# Mutating a nanobody against an antibiotic biosynthesis monooxygenase

Target, antibiotic biosynthesis monooxygenase from Alphaproteobacteria: MEMTMPTSSSAGSLALAVTWEARPGEADAVADILRRMASAVRSKEPNVLRFEPHRSPSNDHVFFLYELFTDEAAFEAHQQTDHFKSLIVEQGLPKLVRRERVPFTPLAA

Starting nanobody binder (both chains numbered sequentially): EVQLVESGGGLVEAGGSLRLSCVASGLIFLIYEMAWFRQVPGQEREFVSHISDLGTETYYADSVKGRFTISRDNAKNAMYLQMNELKPDDTAVYYCAAAQLYSERYYRPEEYKFWGQGTQVTVSS

Co-folded model of the target and the binder:
Amino acid sequence: MEMTMPTSSSAGSLALAVTWEARPGEADAVADILRRMASAVRSKEPNVLRFEPHRSPSNDHVFFLYELFTDEAAFEAHQQTDHFKSLIVEQGLPKLVRRERVPFTPLAA
Amino acid sequence: EVQLVESGGGLVEAGGSLRLSCVASGLIFLIYEMAWFRQVPGQEREFVSHISDLGTETYYADSVKGRFTISRDNAKNAMYLQMNELKPDDTAVYYCAAAQLYSERYYRPEEYKFWGQGTQVTVSS
Repeated sequence: MEMTMPTSSSAGSLALAVTWEARPGEADAVADILRRMASAVRSKEPNVLRFEPHRSPSNDHVFFLYELFTDEAAFEAHQQTDHFKSLIVEQGLPKLVRRERVPFTPLAA
Repeated sequence: EVQLVESGGGLVEAGGSLRLSCVASGLIFLIYEMAWFRQVPGQEREFVSHISDLGTETYYADSVKGRFTISRDNAKNAMYLQMNELKPDDTAVYYCAAAQLYSERYYRPEEYKFWGQGTQVTVSS
């Protein structure tokens, strides 16, 4: 049994605060992967309301992503897309020393 | 269909060692946080250990720190629990569990979506 997200009614929106930290030498490749991922999400996933990667100005190996999904089903579907598998699973994650995804319930609809 | 299958349990003398395995199928293993829990009949499931999706962060219950080591091999879709210096109090059914997102409450069973069927560990005195 998975704990239901803070949006436990199954229809509520889900926000994620995501941190990526790139392996030494991989920061520019990670940035490029995230740019391509954001473009793919924008063009192909209408139920991902926000997918906004950011690069830290104080540590160029650290990235913050703000992600907003219409509901938990949108989050699950996002992870089954071909672009998620290619860009995130196959290319991005192997280039990281750390990844953290923290769920939030949006307070402002 | 998601399946988590534990193996490696058995009967061992106190002070001995066992290595548990959990093999996952039907999910993208690399994106899941993984954990071990254990249960004695009539009691709630007890947290044993947790490992982050990349394997870079690990957490342990105080009762097992220094004796148990969690690890994962993402190429094999597998998680492991090396159990050393086993005590009779370690006797339980051990379950692997998976969650898509990290939670500060990783020690709570309700944080995990998928569960294995369990493997029995019995430590004789």

All structures and binding effects here are computed predictions, not measurements.

## Ile31→Tyr, Leu101→Tyr, Pro109→Glu

Carrying Ile31→Tyr, Leu101→Tyr and Pro109→Glu, the nanobody is predicted to be a weaker binder than the starting design, which remains the incumbent. Originally, Ile31 in CDR1 rests against target Gln79 and Phe84, while Leu101 in CDR3 nestles among target Leu16, Phe75, Arg101 and Pro103. Pro109 makes no lasting contact. The tyrosines may be too bulky, but the mutant cannot be placed reliably.

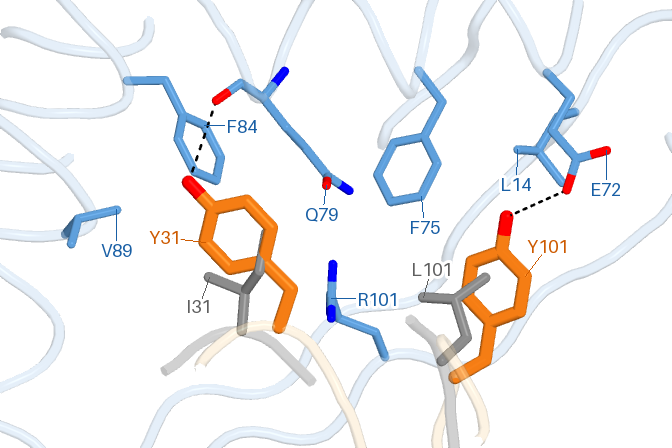
Leu101→Tyr and Ile31→Tyr near target Phe75, Gln79, Phe84 and Arg101, with old side chains gray, new ones orange and target residues blue. Throughout, dashed lines are the polar contacts of just the one model drawn; a bond that most other predictions lack is treated as absent in the text.

## Tyr102→Trp

For Tyr102→Trp, the predicted call is better binding, and this mutant becomes the incumbent. The CDR3 tyrosine only grazes the target. Tryptophan lies against target Glu100 and Val102, and its backbone hydrogen-bonds to that of target Arg101. The broader ring plausibly helps seat the loop along this strand.

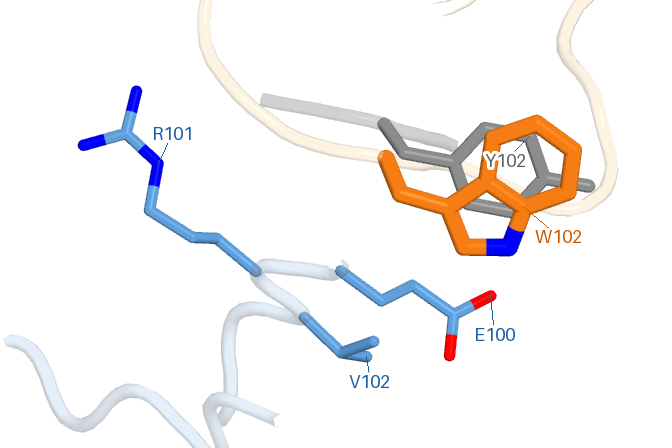
Tyr102→Trp beside target Glu100, Arg101 and Val102.

## Leu54→Asp, Gln100→Asp, Lys113→Arg

What is modeled here is Leu54→Asp, Gln100→Asp and Lys113→Arg, and together they appear to impair binding severely. In the incumbent, CDR2's Leu54 contacts target Leu96, Arg98 and Arg99. CDR3's Gln100 touches target Phe75 and hydrogen-bonds to Gln79 and Arg101, and Lys113 forms a salt bridge with target Glu76. No dependable pose emerges, though burying charged aspartates could be costly.

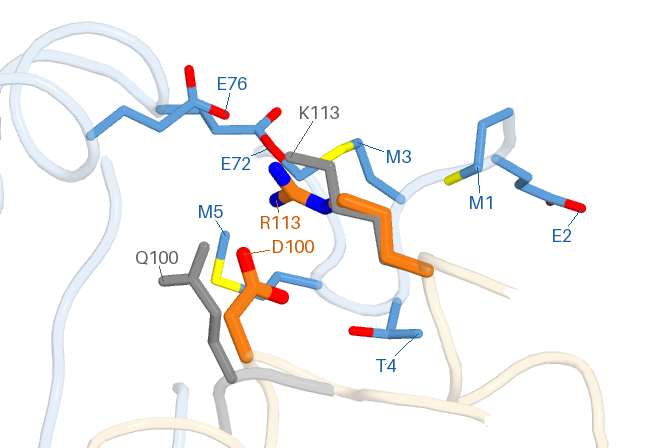
Gln100→Asp and Lys113→Arg, laid onto the earlier pose, with target Met1, Glu72 and Glu76.

## Ile28→Leu, Leu101→Tyr

The thing to know about Ile28→Leu with Leu101→Tyr is that the pair weakens the predicted interaction. CDR1 position 28 trades target Lys85 and Val89 for Phe84. Tyr101 keeps most of leucine's partners but loses target Arg101, and neighboring Gln100 loses its hydrogen bond to target Gln79. Both sites seem sensitive to shape.

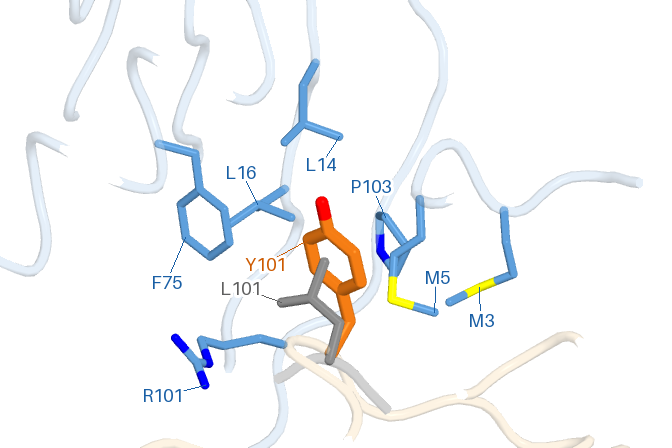
Leu101→Tyr among target Leu16, Phe75, Arg101 and Pro103.

## Trp102→Tyr, Lys113→Asn

Let's talk about Trp102→Tyr and Lys113→Asn. Together they are expected to hurt binding. Tyrosine again only skims the target strand, without the backbone hydrogen bond, and the short, neutral asparagine cannot keep the salt bridge to target Glu76. Either loss could matter.

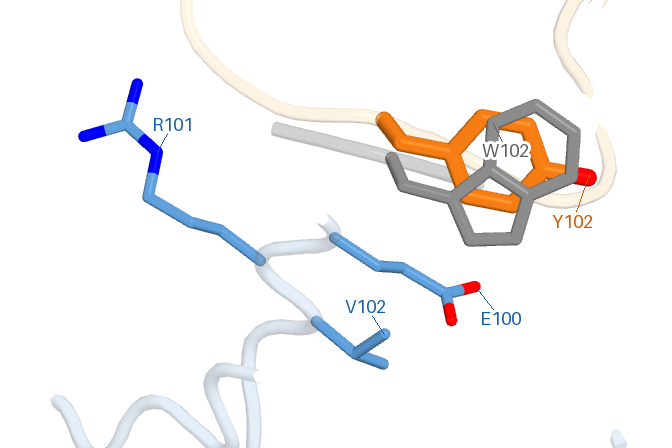
Trp102→Tyr beside target Glu100, Arg101 and Val102.

## Ile28→Val

With Ile28→Val, the binder's predicted affinity falls. Valine, one carbon smaller, still touches target Val89 but no longer Lys85, and the pose shifts. Isoleucine's size and branching apparently suit this helical surface.

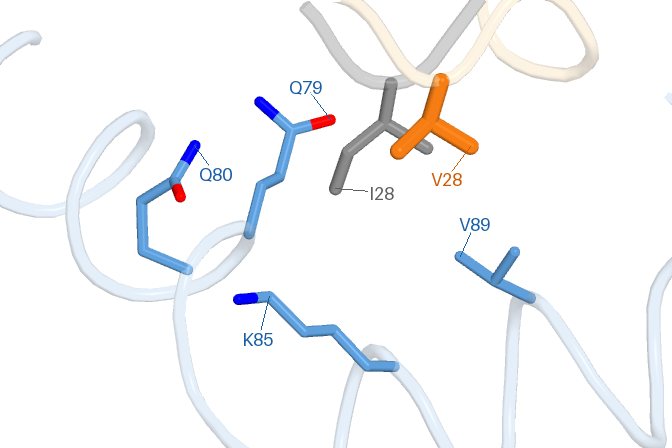
Ile28→Val near target Lys85 and Val89.

## Leu30→Gly, Glu57→Ser, Glu111→Arg

Carrying Leu30→Gly, Glu57→Ser and Glu111→Arg, the nanobody is predicted to bind more strongly, and it becomes the incumbent. CDR1 position 30 gives up its packing against target Leu93, CDR2 position 57 loses a faint touch on target Arg98, and CDR3 position 111 has no stable partner before or after. Binder Gln100 now bonds to target Arg101 through its side chain instead of its backbone. These contacts do not clearly explain the gain.

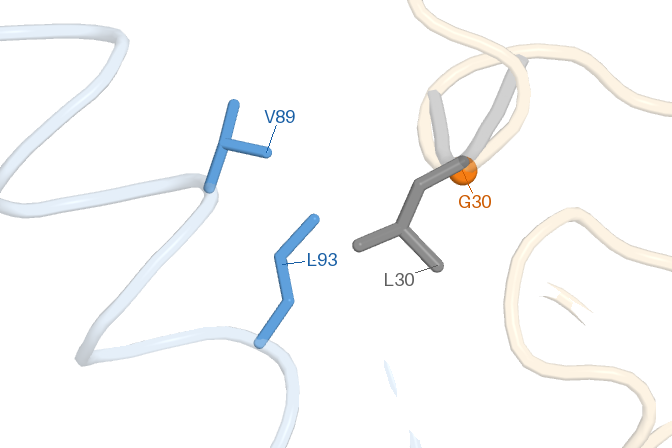
Leu30→Gly near target Val89 and Leu93.

## Gly30→Arg, Leu101→Ser

For Gly30→Arg with Leu101→Ser, the predicted call is much worse binding. The nanobody adopts a different pose, with Arg30 against target Phe75 and salt-bridged to Glu76. Ser101 leaves leucine's pocket for target Glu100. A small polar side chain is probably a poor substitute for that hydrophobic anchor.

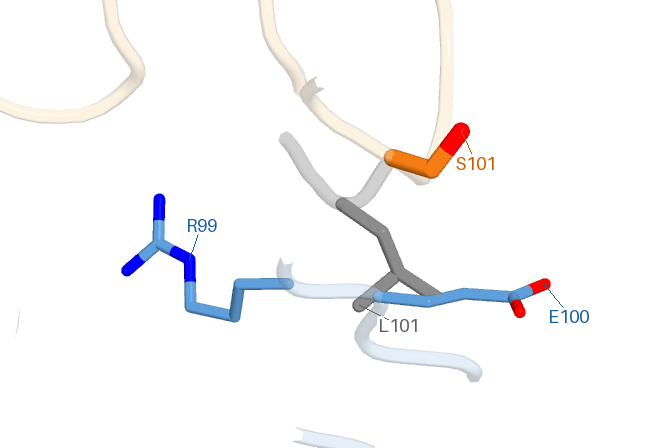
Leu101→Ser with target Arg99 and Glu100, the old binder laid onto the new pose.

## Thr56→Ser

The mutation modeled here is Thr56→Ser, and it appears to enhance binding, so it is carried forward. The CDR2 threonine touches target Val97 and hydrogen-bonds to its backbone, whereas serine sits against target Arg98. Binder Ile28 also loses contact with target Lys85. The contacts offer no obvious reason for the improvement.

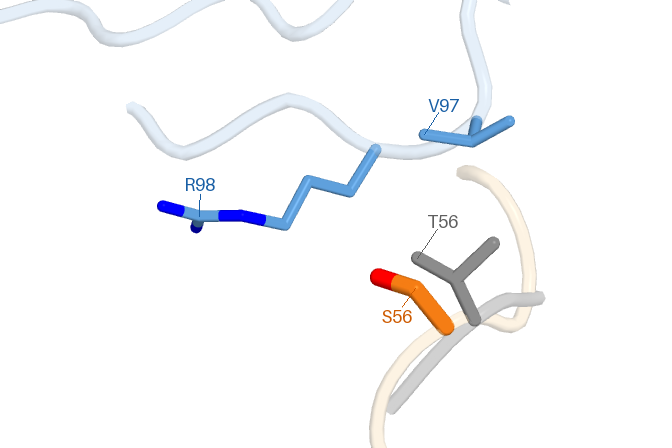
Thr56→Ser beside target Val97 and Arg98.

## Asp53→Asn, Leu101→Ile, Glu110→Gly

The thing to know about Asp53→Asn, Leu101→Ile and Glu110→Gly is that they greatly weaken the predicted interaction. Asparagine lacks the charge behind CDR2 Asp53's salt bridge to target Arg99, and isoleucine, branching nearer the backbone, may fit leucine's pocket poorly. Glu110 has no steady contact to lose. Without a trustworthy pose, these explanations remain tentative.

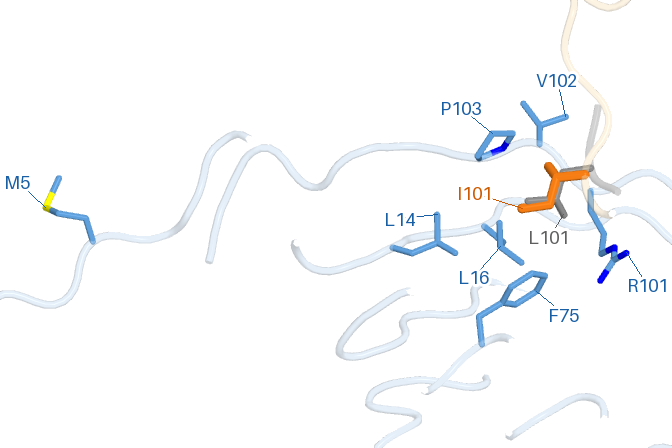
Leu101→Ile among target Leu16, Phe75, Arg101 and Pro103.

## Gly30→Ser, Asp53→Glu

Let's talk about Gly30→Ser and Asp53→Glu. They are predicted to help binding, and both join the incumbent. Aspartate pairs only with target Arg99, while the longer glutamate reaches Arg101 too. Ser30, like glycine, merely brushes the target, and binder Ile31 regains contact with target Gln79. The added salt bridge is a plausible cause, although the mutations are not separated.

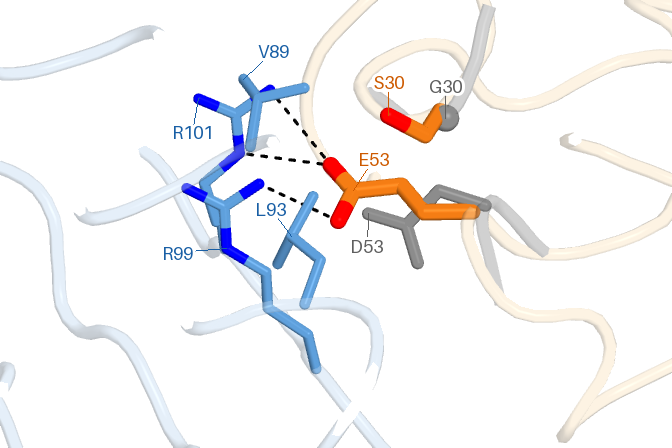
Asp53→Glu and Gly30→Ser with target Val89, Leu93, Arg99 and Arg101.

## Gln100→Asn, Trp102→Tyr

With Gln100→Asn and Trp102→Tyr, predicted affinity falls sharply. The shorter asparagine keeps target Phe75 and Gln79, but bonds to target Arg101 through its backbone instead of its side chain. Tyr102 loses tryptophan's backbone hydrogen bond and its packing against target Val102. Together, the mutations may loosen CDR3's hold on the strand.

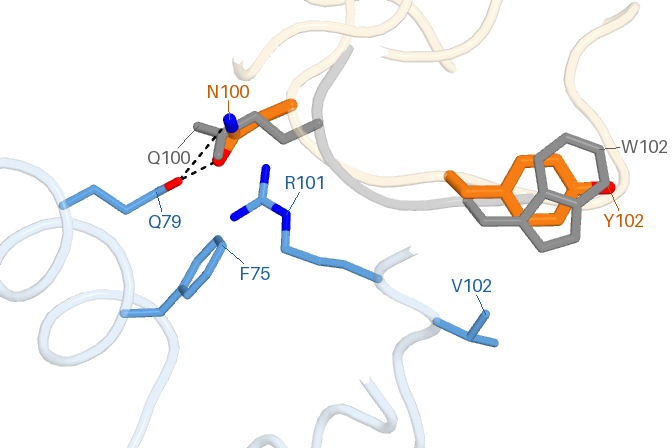
Gln100→Asn and Trp102→Tyr with target Phe75, Gln79, Arg101 and Val102.

## Ser30→Arg, Ile31→Val, Trp102→Tyr

Carrying Ser30→Arg, Ile31→Val and Trp102→Tyr, the nanobody is expected to be a weaker binder than the incumbent. Arg30 adds contact with target Val89 and Leu93, while the smaller Val31 keeps target Phe84 but loses Gln79. Here Tyr102 preserves tryptophan's contacts, so the backbone hydrogen bond does not strictly require tryptophan. No single mutation can be blamed.

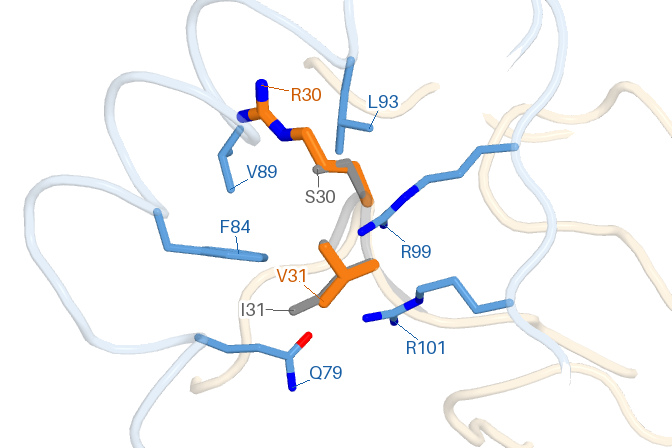
Ile31→Val and Ser30→Arg with target Gln79, Phe84, Val89 and Leu93.

## Ser30→Gly, Ile31→Tyr, Glu53→Asp

For Ser30→Gly, Ile31→Tyr and Glu53→Asp, the predicted call is far worse binding. Gly30's backbone hydrogen-bonds to target Arg99, and Tyr31 extends its contacts to target Val89 and Leu93. However, Asp53 loses the salt bridge to target Arg101, and Gln100 reverts to a backbone bond with that arginine. The added contacts apparently cannot compensate.

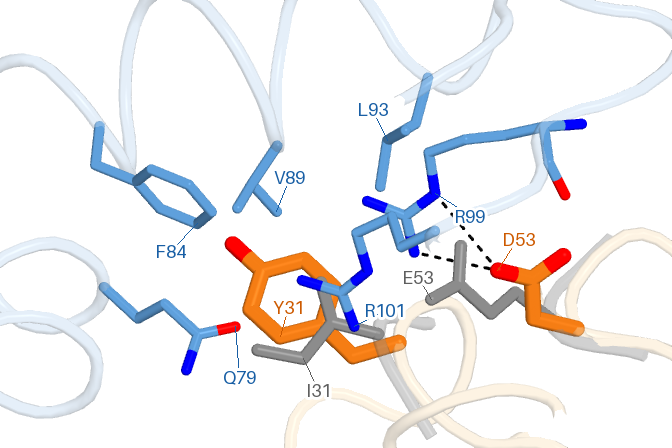
Ile31→Tyr and Glu53→Asp with target Phe84, Val89, Leu93, Arg99 and Arg101.

## Trp102→Arg, Lys113→Arg

What is modeled in this case is Trp102→Arg with Lys113→Arg, and binding appears about unchanged, so the incumbent stays. Arg102 keeps the backbone hydrogen bond and the contact with target Val102, and adds a salt bridge to target Glu100. Arg113 loses lysine's salt bridge to target Glu76. The gain and loss may cancel.

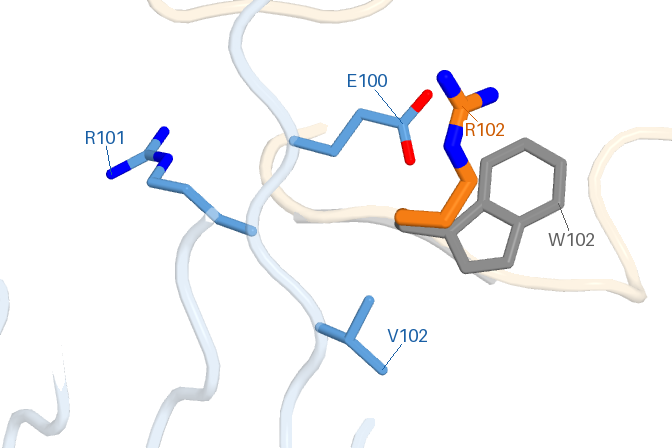
Trp102→Arg beside target Glu100, Arg101 and Val102.

## Glu53→Ser, Gln100→Glu

The thing to know about Glu53→Ser with Gln100→Glu is that the predicted interaction becomes much weaker. Serine forfeits the salt bridges to target Arg99 and Arg101. Binder Glu100 keeps target Phe75 and Gln79, but despite its charge forms only a backbone hydrogen bond to Arg101. Binder Ile31 also loses target Gln79. An acid's placement seems to matter as much as its charge.

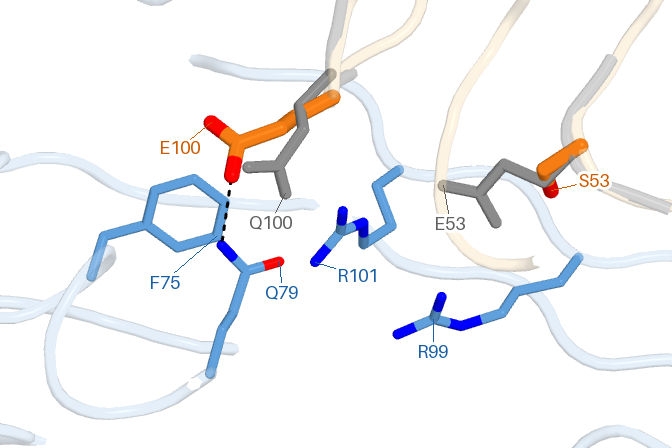
Gln100→Glu and Glu53→Ser with target Phe75, Gln79, Arg99 and Arg101.

## Ile28→Val, Leu101→Tyr

Let's talk about Ile28→Val and Leu101→Tyr. They are expected to hurt binding badly. Val28 touches target Val89 without Lys85, Tyr101 loses target Leu16, and the pose shifts. Gln100 again swaps its side-chain bond to target Arg101 for a backbone one. Tyrosine may be too large to sit as leucine does.

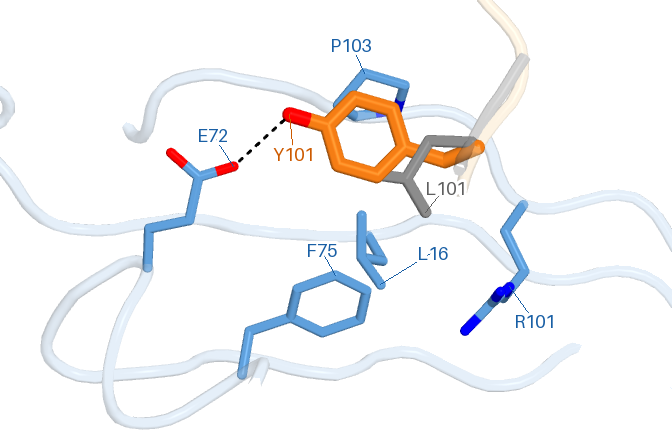
Leu101→Tyr among target Leu16, Phe75, Arg101 and Pro103.

## Leu54→Arg

With Leu54→Arg, predicted affinity drops. Arginine hydrogen-bonds to the backbone of target Leu93 and touches Val97 and Arg98, but gives up leucine's contacts with Leu96 and Arg99. Neutral leucine probably suits these nonpolar surfaces better, and a positive charge beside the target's arginines may add repulsion.

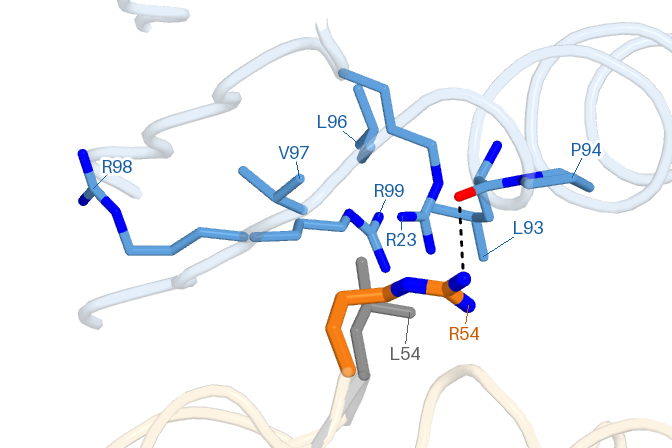
Leu54→Arg near target Leu93, Leu96, Val97, Arg98 and Arg99.

## Ser30→Ile

Carrying Ser30→Ile, the nanobody is predicted to bind about as well as the incumbent, which is retained. Isoleucine settles against target Leu93, which serine only brushes, but binder Ile31 loses target Gln79. Extra packing here brings no evident net benefit.

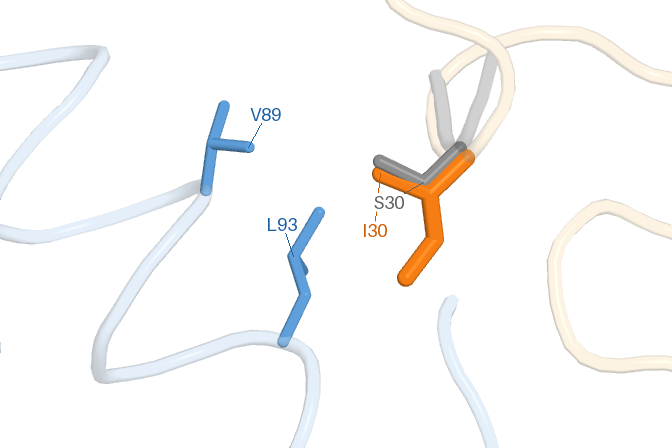
Ser30→Ile near target Val89 and Leu93.

## The best design and what the target wants

The best design is predicted to bind far better than the start, with a confidently modeled interface. It carries Leu30→Ser, Asp53→Glu, Thr56→Ser, Glu57→Ser, Tyr102→Trp and Glu111→Arg.

Final sequence: EVQLVESGGGLVEAGGSLRLSCVASGLIFSIYEMAWFRQVPGQEREFVSHISELGSSTYYADSVKGRFTISRDNAKNAMYLQMNELKPDDTAVYYCAAAQLWSERYYRPERYKFWGQGTQVTVSS

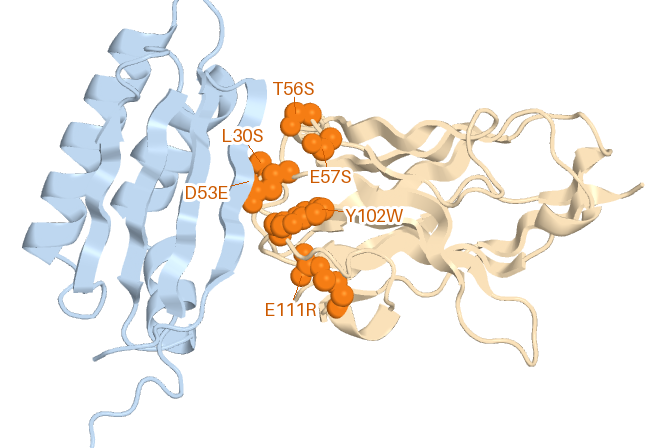
The final complex, with the target pale blue, the binder pale orange and side chains that differ from the start as orange spheres.

The predictions favor a binder that surrounds target Arg101. Binder Glu53 bridges it and Arg99, Gln100 hydrogen-bonds to it and Gln79, and Trp102 pairs with its backbone. Arginine may also serve at binder position 102.

Around this polar center, they favor aliphatic side chains of particular shapes: Leu101 in the pocket of target Leu16, Phe75, Arg101 and Pro103; Ile28 against target Lys85 and Val89; Ile31 against target Gln79 and Phe84; and Leu54 along target Leu96, Arg98 and Arg99. Binder Lys113 supplies a salt bridge to target Glu76, serine is preferred to threonine at 56, and position 30 accepts small or aliphatic residues.

The predictions argue against valine at binder position 28, arginine at 54 and tyrosine at 102. On evidence from combined mutations only, they also discourage tyrosine or valine at 31, shortening or neutralizing Glu53, and replacing Gln100 or Leu101.